Designing a nanobody against the resolvase RusA

The target was the Holliday junction resolvase RusA, a prophage-encoded endonuclease from Agromyces: MSDRWEPIVTFIVPGRPKPKGRPRFTKRGHAYTPQSTRDAEKQVVDLFELAAPLWEPTLEDVRLTLDVCFQHGRVADLDNVAKLISDALNGWAWVDDRQIRKLEVNGFENAGDRAGVVVSFAIYKGES

The starting binder was a nanobody of 116 residues, numbered sequentially along its chain: EVKLVESGGGLVQPGGSLRLSCAASGSISDFYVVGWYRQTPGKQRDLVADILISGTTDYGDSVKGRFTISRDNTKNTVYLQMNSLKPEDTAVYYCYGIGPGNETYWGQGTQVTVSS

Predicted starting complex, target first:
């Protein structure tokens, strides 16, 4: 018996994979997201909207699959790269992060000019 | 200019097999993703299968277990082995690829017809 999935869209976030930045704080102690993280998250949303322009956020359980391709050097920060992607898509691809039934993250070295994050999004269809 | 050219479509009986090929005019390694969509008249294209630059594969729910995607980087070709074909697999099959700028490239399509 295995889970069934319906793939919806695959798109690429090009360039060096970017991890979720640590929260920063104002002088009054309010947490905020660094500009570099906000810029990266906006890029993800823009690319998702281009790939799935008619998509309404689903209430179904989802699978998110990420191939994180580094130009050279060691694979690093896979969990934080995945956090950036999932936070960006929350409210756009699905309603609530609790809907993520499966998260698969694969790291790859030496991708050269093809550094980036390949993002695949699917909806749960039940068990077979 | 990169071009994708499909071949291998045709008429086959239910339960039969076909192998589709998609040849790229440039290097297949220029694509982050290559794969197949299919389209029945009057409907949107459905993802059949794709394979990522990493080798990760994915399949539409209705074809998983029956279809196998593979690639041969030395021949710049992606293959779709289609087994246990059903009438509902009848469609135009399009090869597609996603390049460095998120450009999506489509082939012209090849007809697959499954009929008794």
């Amino acid at each position: 018996m295995s889970d069934r999935w319906e793939p919806i869209v695959t798109f690429i976030v090009p360039g060096r994979p970017k991890p979720k930045g640590r929260p920063r704080f104002t002088k009054r102690g309010h947490a905020y997201t660094p500009q570099s993280t906000r810029d990266a998250e906006k890029q993800v949303v823009d690319l998702f909207e281009l790939a799935a322009p008619l998509w309404e956020p689903t209430l179904e359980d989802v699978r998110l699959t990420l191939d994180v391709c580094f130009q050279h050097g060691r694979v690093a920060d896979l969990d934080n790269v995945a956090k950036l992607i999932s936070d960006a898509l929350n409210g756009w691809a699905w309603v609530d992060d609790r809907q993520i039934r499966k998260l698969e993250v694969n790291g790859f070295e030496n991708a050269g000019d093809r550094a980036g994050v390949v993002v695949s999004f699917a909806i749960y269809k039940g068990e077979s | 200019e990169v071009k994708l050219v499909e071949s291998g479509g045709g008429l086959v009986q239910p339960g039969g097999s076909l192998r589709l090929s998609c040849a790229a005019s440039g290097s297949i390694s220029d694509f982050y993703v290559v794969g197949w969509y299919r389209q029945t008249p009057g409907k949107q294209r459905d993802l059949v299968a794709d394979i990522l630059i990493s080798g990760t594969t994915d399949y539409g729910d209705s074809v998983k277990g029956r279809f196998t995607i593979s690639r041969d980087n030395t021949k710049n070709t992606v293959y779709l082995q289609m087994n246990s074909l059903k009438p509902e697999d009848t469609a135009v099959y399009y090869c597609y690829g996603i390049g460095p700028g998120n450009e999506t490239y489509w082939g012209q399509g090849t007809q697959v017809t499954v009929s008794s």

The site lay mostly on the target's strands. It offered hydrophobic side chains at Ile12, Phe108 and Val118, charged ones at Arg4, Arg63 and Asp67, and a loop carrying Arg114. The binder's CDR1 met that loop, CDR2 lay against target Asp67, CDR3 reached target Ile12, and the framework touched target Arg4 and Pro7. All structures and binding effects here were computational predictions, not experimental measurements. Every change was made in the binder, on the best design so far.

1. Pro100Ile improved predicted binding and was carried forward. The proline, in CDR3, had made no lasting contact, whereas isoleucine packed against target Arg114. Arginine has a hydrocarbon stem beneath its charged tip, and covering it probably helped. In CDR2, binder Ile53 also gained packing on target Phe108, and binder Thr56 a hydrogen bond to target Asn106.

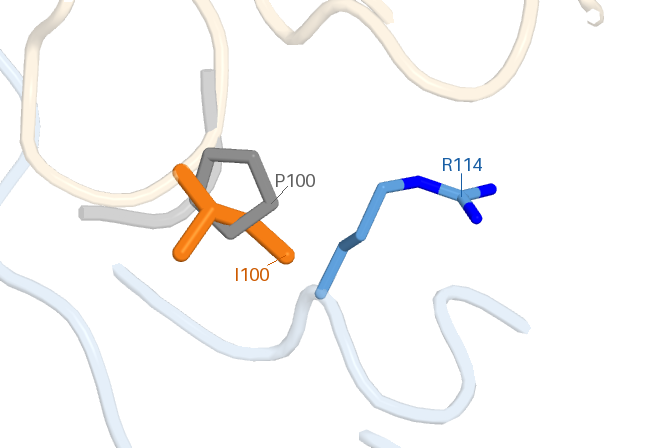
Pro100Ile beside target Arg114, with the old side chain in gray, the new one in orange and target residues in blue. Throughout, dashed lines are the polar contacts of just the one model drawn; a bond that most other predictions lack is treated as absent in the text.

2. Val33Tyr+Asn102Ser scored far below the best design so far and gave no reliable complex. Binder Val33, in CDR1, had only grazed target Thr10 and Val118, while Asn102, in CDR3, had packed on target Ile12 and hydrogen-bonded to its backbone. Tyrosine may have been too bulky, or serine too short.

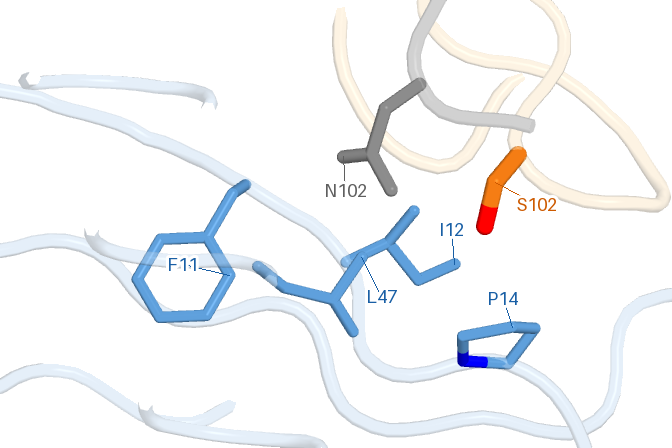
Asn102Ser with target Phe11, Ile12, Pro14 and Leu47.

3. With Tyr32Leu+Asp58Leu+Ile100Pro, computed binding went down. In CDR1, Leu32 kept the tyrosine's packing on target Ile12, Arg114 and Val118, but lost its hydrogen bond to the Arg114 backbone. In CDR2, Leu58 gave up a salt bridge to target Arg63. The restored proline did touch target Arg114, but undoing the earlier gain probably contributed to the drop.

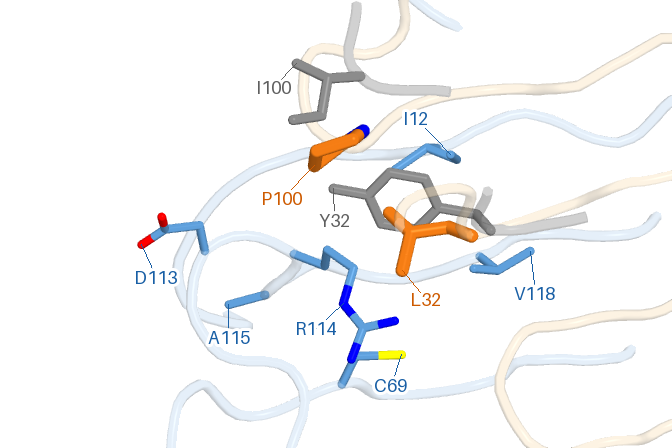
Tyr32Leu+Ile100Pro with target Ile12, Arg114 and Val118.

4. Ile53Tyr+Ser54Lys was predicted to be very damaging, and the mutant found no dependable docking position. Both original CDR2 residues had packed on target Phe108, and Ser54 had hydrogen-bonded to target Asp67 through backbone and side chain. Lysine might have complemented that acid, but the larger residues may simply not have fitted.

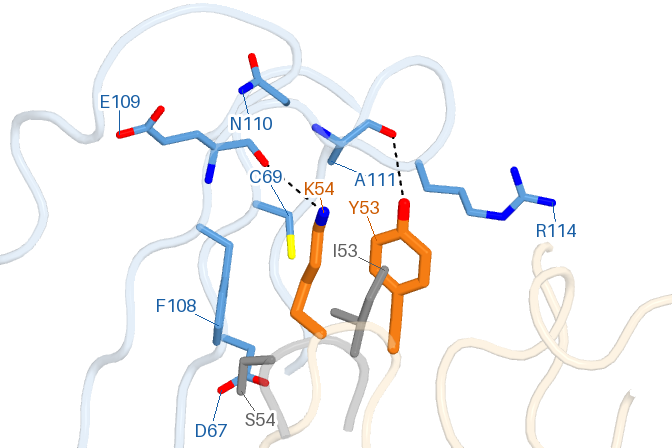
Ile53Tyr+Ser54Lys near target Asp67 and Phe108.

5. Ser54Arg+Thr56Ser sharply reduced predicted binding, leaving the complex uncertain. Binder Thr56 had hydrogen-bonded to target Asp67 and Asn106, and serine retained a hydroxyl for that job. Suspicion therefore fell more on arginine, another long residue at position 54, although the loss of threonine's methyl group could also have mattered.

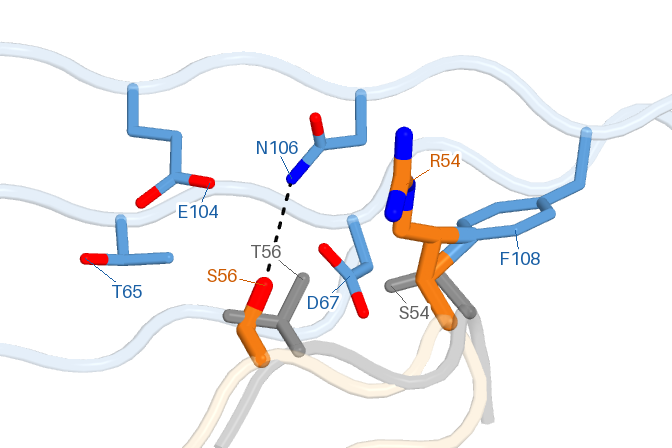
Ser54Arg+Thr56Ser near target Asp67, Asn106 and Phe108.

6. Ser29Glu+Tyr59Asp left predicted binding essentially unchanged and was not kept. Position 29, in CDR1, bonded to target Arg114 through its own backbone, which glutamate could do equally well. Position 59, in CDR2, only brushed the target around Pro7 before and after. Binder Asn102 lost its contacts with target Ile12, perhaps offset by new ones, including hydrogen bonds from binder Tyr32 to the target Ala115 backbone and from binder Asp50 to target Thr10.

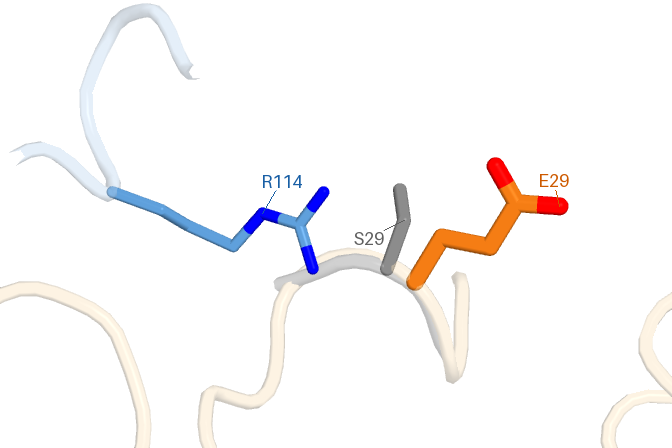
Ser29Glu beside target Arg114.

7. Ile53Ala+Thr56Tyr was predicted to bind much more weakly, with no trustworthy placement. Alanine removed most of the side chain that had rested on target Phe108, and tyrosine put a large ring where threonine had bonded to target Asp67 and Asn106. Either could have unseated CDR2.

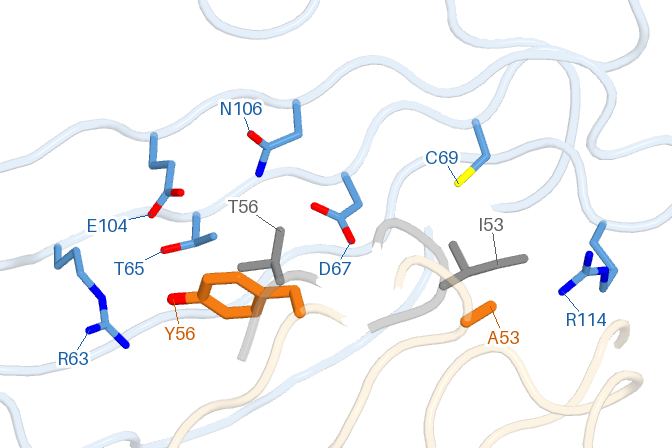
Ile53Ala+Thr56Tyr near target Asp67, Asn106 and Arg114.

8. Leu52Thr+Thr56Asn was predicted to be tolerated, but brought no clear gain and was set aside. In CDR2, Leu52 had packed on target Asp67 and Val118; threonine lost the valine contact but added a hydrogen bond to the acid. Asn56 still bonded to target Asp67 and now packed on target Asn106. Compact hydrogen-bond donors seemed a reasonable match for this patch.

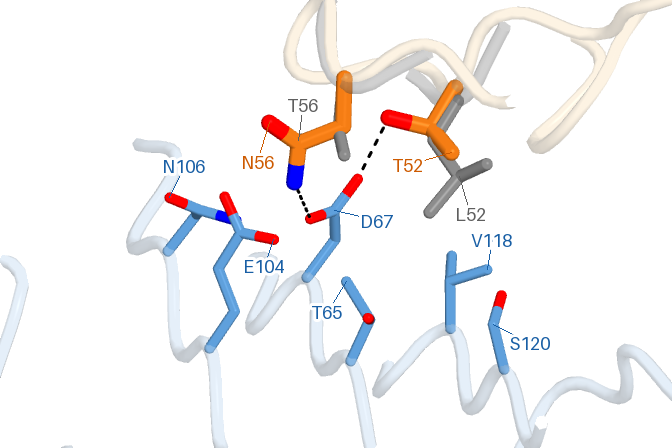
Leu52Thr+Thr56Asn with target Asp67, Asn106 and Val118.

9. For Asp50Ser+Leu52Glu+Asn102His, computed binding fell steeply and no credible complex emerged. Binder Asp50, in CDR2, had scarcely reached target Thr10. Glutamate at 52 would have brought a negative charge next to target Asp67, and histidine replaced the amide that had bonded to the target Ile12 backbone. Both were plausible causes.

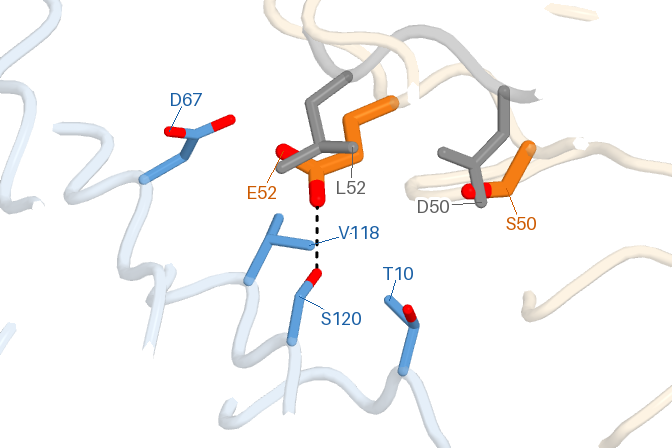
Asp50Ser+Leu52Glu near target Thr10, Asp67 and Val118.

10. Tyr32Leu, on its own, scored below the best design so far. Leucine again touched target Ile12, Arg114 and Val118 without the hydrogen bond, and binder Ile53 slipped off target Phe108. New contacts with target Thr10 and Pro7 did not compensate. The cost could have come from losing either the tyrosine's hydroxyl or its broad, flat ring.

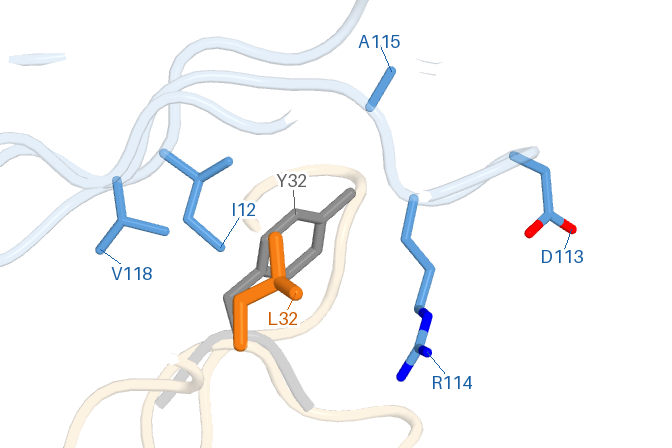
Tyr32Leu with target Ile12, Arg114 and Val118.

11. Val33Asn+Ile100Tyr greatly reduced predicted binding. Asn33 packed on target Thr10 and Tyr100 still lay against target Arg114, although binder Thr56 lost its hydrogen bond to target Asn106. These modest shifts did not explain so large a drop.

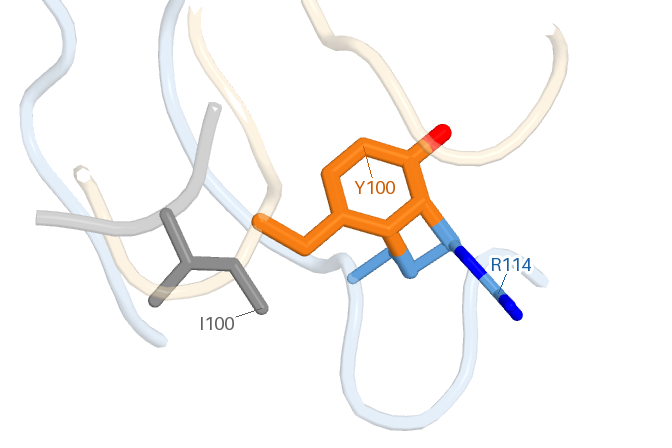
Ile100Tyr beside target Arg114.

12. Leu52Gly+Asn102Val scored far below the best design so far, and its position on the target could not be established. Glycine removed the side chain that had covered target Asp67 and Val118, while valine had no polar group for the target Ile12 backbone. CDR2 and CDR3 were probably weakened together.

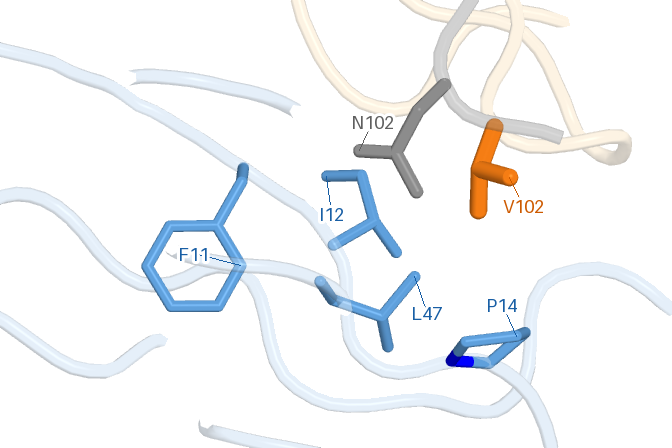
Asn102Val with target Phe11, Ile12, Pro14 and Leu47.

13. Tyr32Phe+Ser54Gly+Asp58Leu was predicted to bind more tightly and became the best design so far. Phe32 kept the packing on target Ile12, Arg114 and Val118 with no hydroxyl, suggesting that the ring was what leucine had lacked. Gly54 retained only the backbone hydrogen bond to target Asp67, and Leu58 traded the salt bridge with target Arg63 for packing on target Thr65. Binder Ile100 also reached target Pro14, and framework Asp61 bonded to the target Trp5 backbone. No single change could be credited.

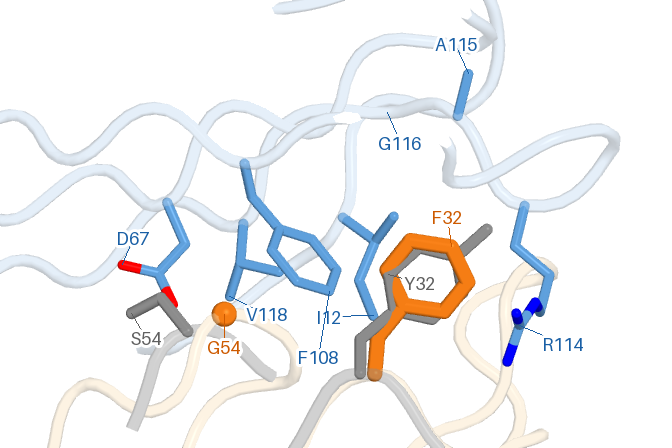
Tyr32Phe+Ser54Gly with target Ile12, Asp67, Phe108, Arg114 and Val118.

14. Val33Leu+Leu52Ser+Thr56Ile drove computed binding far down, with no convincing complex. Isoleucine could not replace threonine's hydrogen bonds to target Asp67 and Asn106, and serine offered little to pack on target Val118. Position 33 had made only faint contact, yet this was another poor mutant in which its valine was replaced.

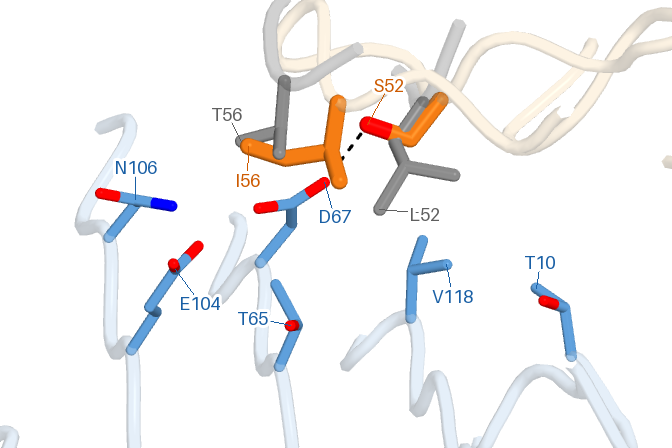
Leu52Ser+Thr56Ile near target Asp67, Asn106 and Val118.

15. Ser29Asp+Asn102Ala was predicted to be strongly damaging. Asp29 kept the backbone bond to target Arg114, but Ala102 lost both the hydrogen bond and the packing at target Ile12. The contacts with target Pro14 and Trp5 also disappeared. Alanine was the likelier culprit, though mutant 6 had lost the same Ile12 contacts at no evident cost, so the asparagine may also have helped shape CDR3.

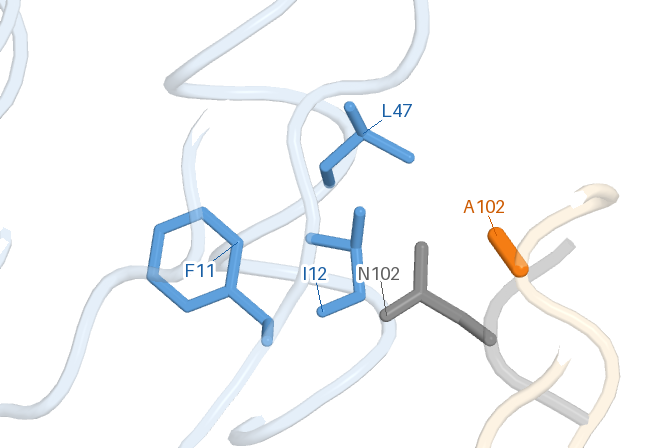
Asn102Ala with target Phe11, Ile12 and Leu47.

16. With Ser29Ala+Leu52Phe+Gly54Asp, predicted binding was much reduced and the docking unreliable. Alanine could in principle have kept the backbone bond to target Arg114. More probably, phenylalanine crowded the space over target Val118, or aspartate was repelled by target Asp67, to which the glycine had bonded.

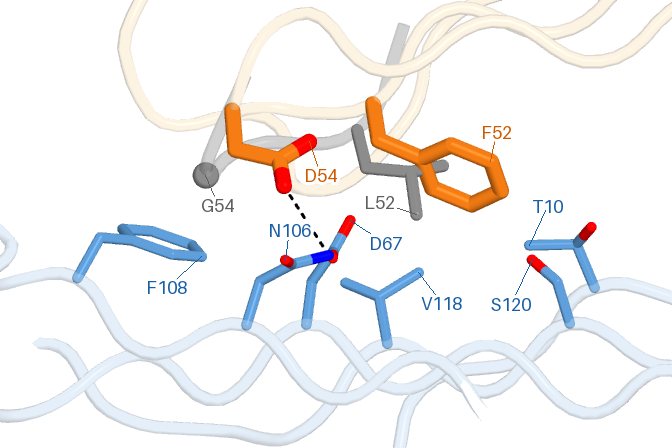
Leu52Phe+Gly54Asp near target Asp67, Phe108 and Val118.

17. Ile98Thr+Thr104Ile, both in CDR3, scored above the best design so far and was kept. Threonine packed on target Ile12 as isoleucine had, and position 104 made no lasting contact in either form. Binder Asp61 exchanged its hydrogen bond to target Trp5 for one to Glu6, which also brought two negative charges close. The contacts did not account for the gain.

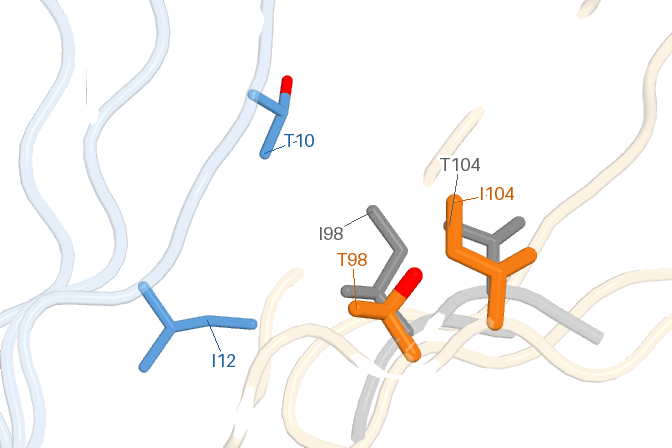
Ile98Thr+Thr104Ile with target Thr10 and Ile12.

The best design overall combined the changes of mutants 1, 13 and 17, Tyr32Phe+Ser54Gly+Asp58Leu+Ile98Thr+Pro100Ile+Thr104Ile. It scored far above the start and had a confidently predicted interface: EVKLVESGGGLVQPGGSLRLSCAASGSISDFFVVGWYRQTPGKQRDLVADILIGGTTLYGDSVKGRFTISRDNTKNTVYLQMNSLKPEDTAVYYCYGTGIGNEIYWGQGTQVTVSS

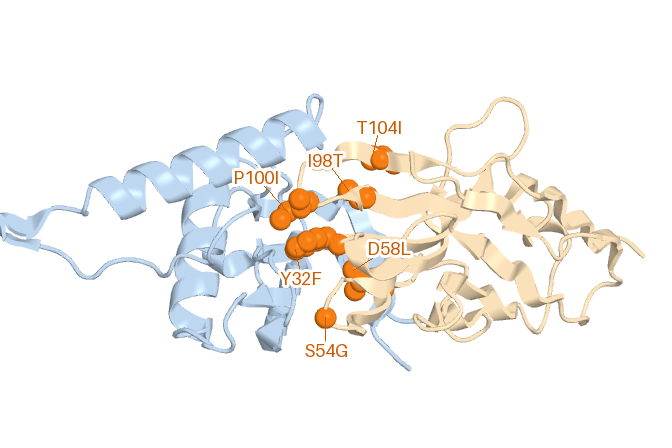
The whole final complex, with the target in pale blue, the binder in pale orange and the side chains that differ from the start as orange spheres.

So what did this target want from a binder? Around target Ile12, Arg114 and Val118, the predictions favored an aromatic ring over leucine at binder position 32, and isoleucine over proline at 100. These were the preferences shown by single changes; the rest were inferred from combinations and contacts. Asn102 was worth keeping against the target Ile12 backbone, as was Val33 beside target Thr10, since every mutant replacing either fared badly. Position 29 held target Arg114 through its backbone and could accept glutamate.

Around target Asp67, the predictions favored a compact CDR2: leucine or threonine at 52, isoleucine at 53 against target Phe108, glycine or serine at 54, and threonine or asparagine at 56 to donate a hydrogen bond. In the framework, Leu47 on target Pro7 and the salt bridge from Asp61 to target Arg4 persisted but were never tested, while the salt bridge from position 58 appeared dispensable. The things to avoid, on these predictions, were long or aromatic side chains at 52 to 54 and at 56, acids facing target Asp67, and cutting 52 or 53 down to a very small residue.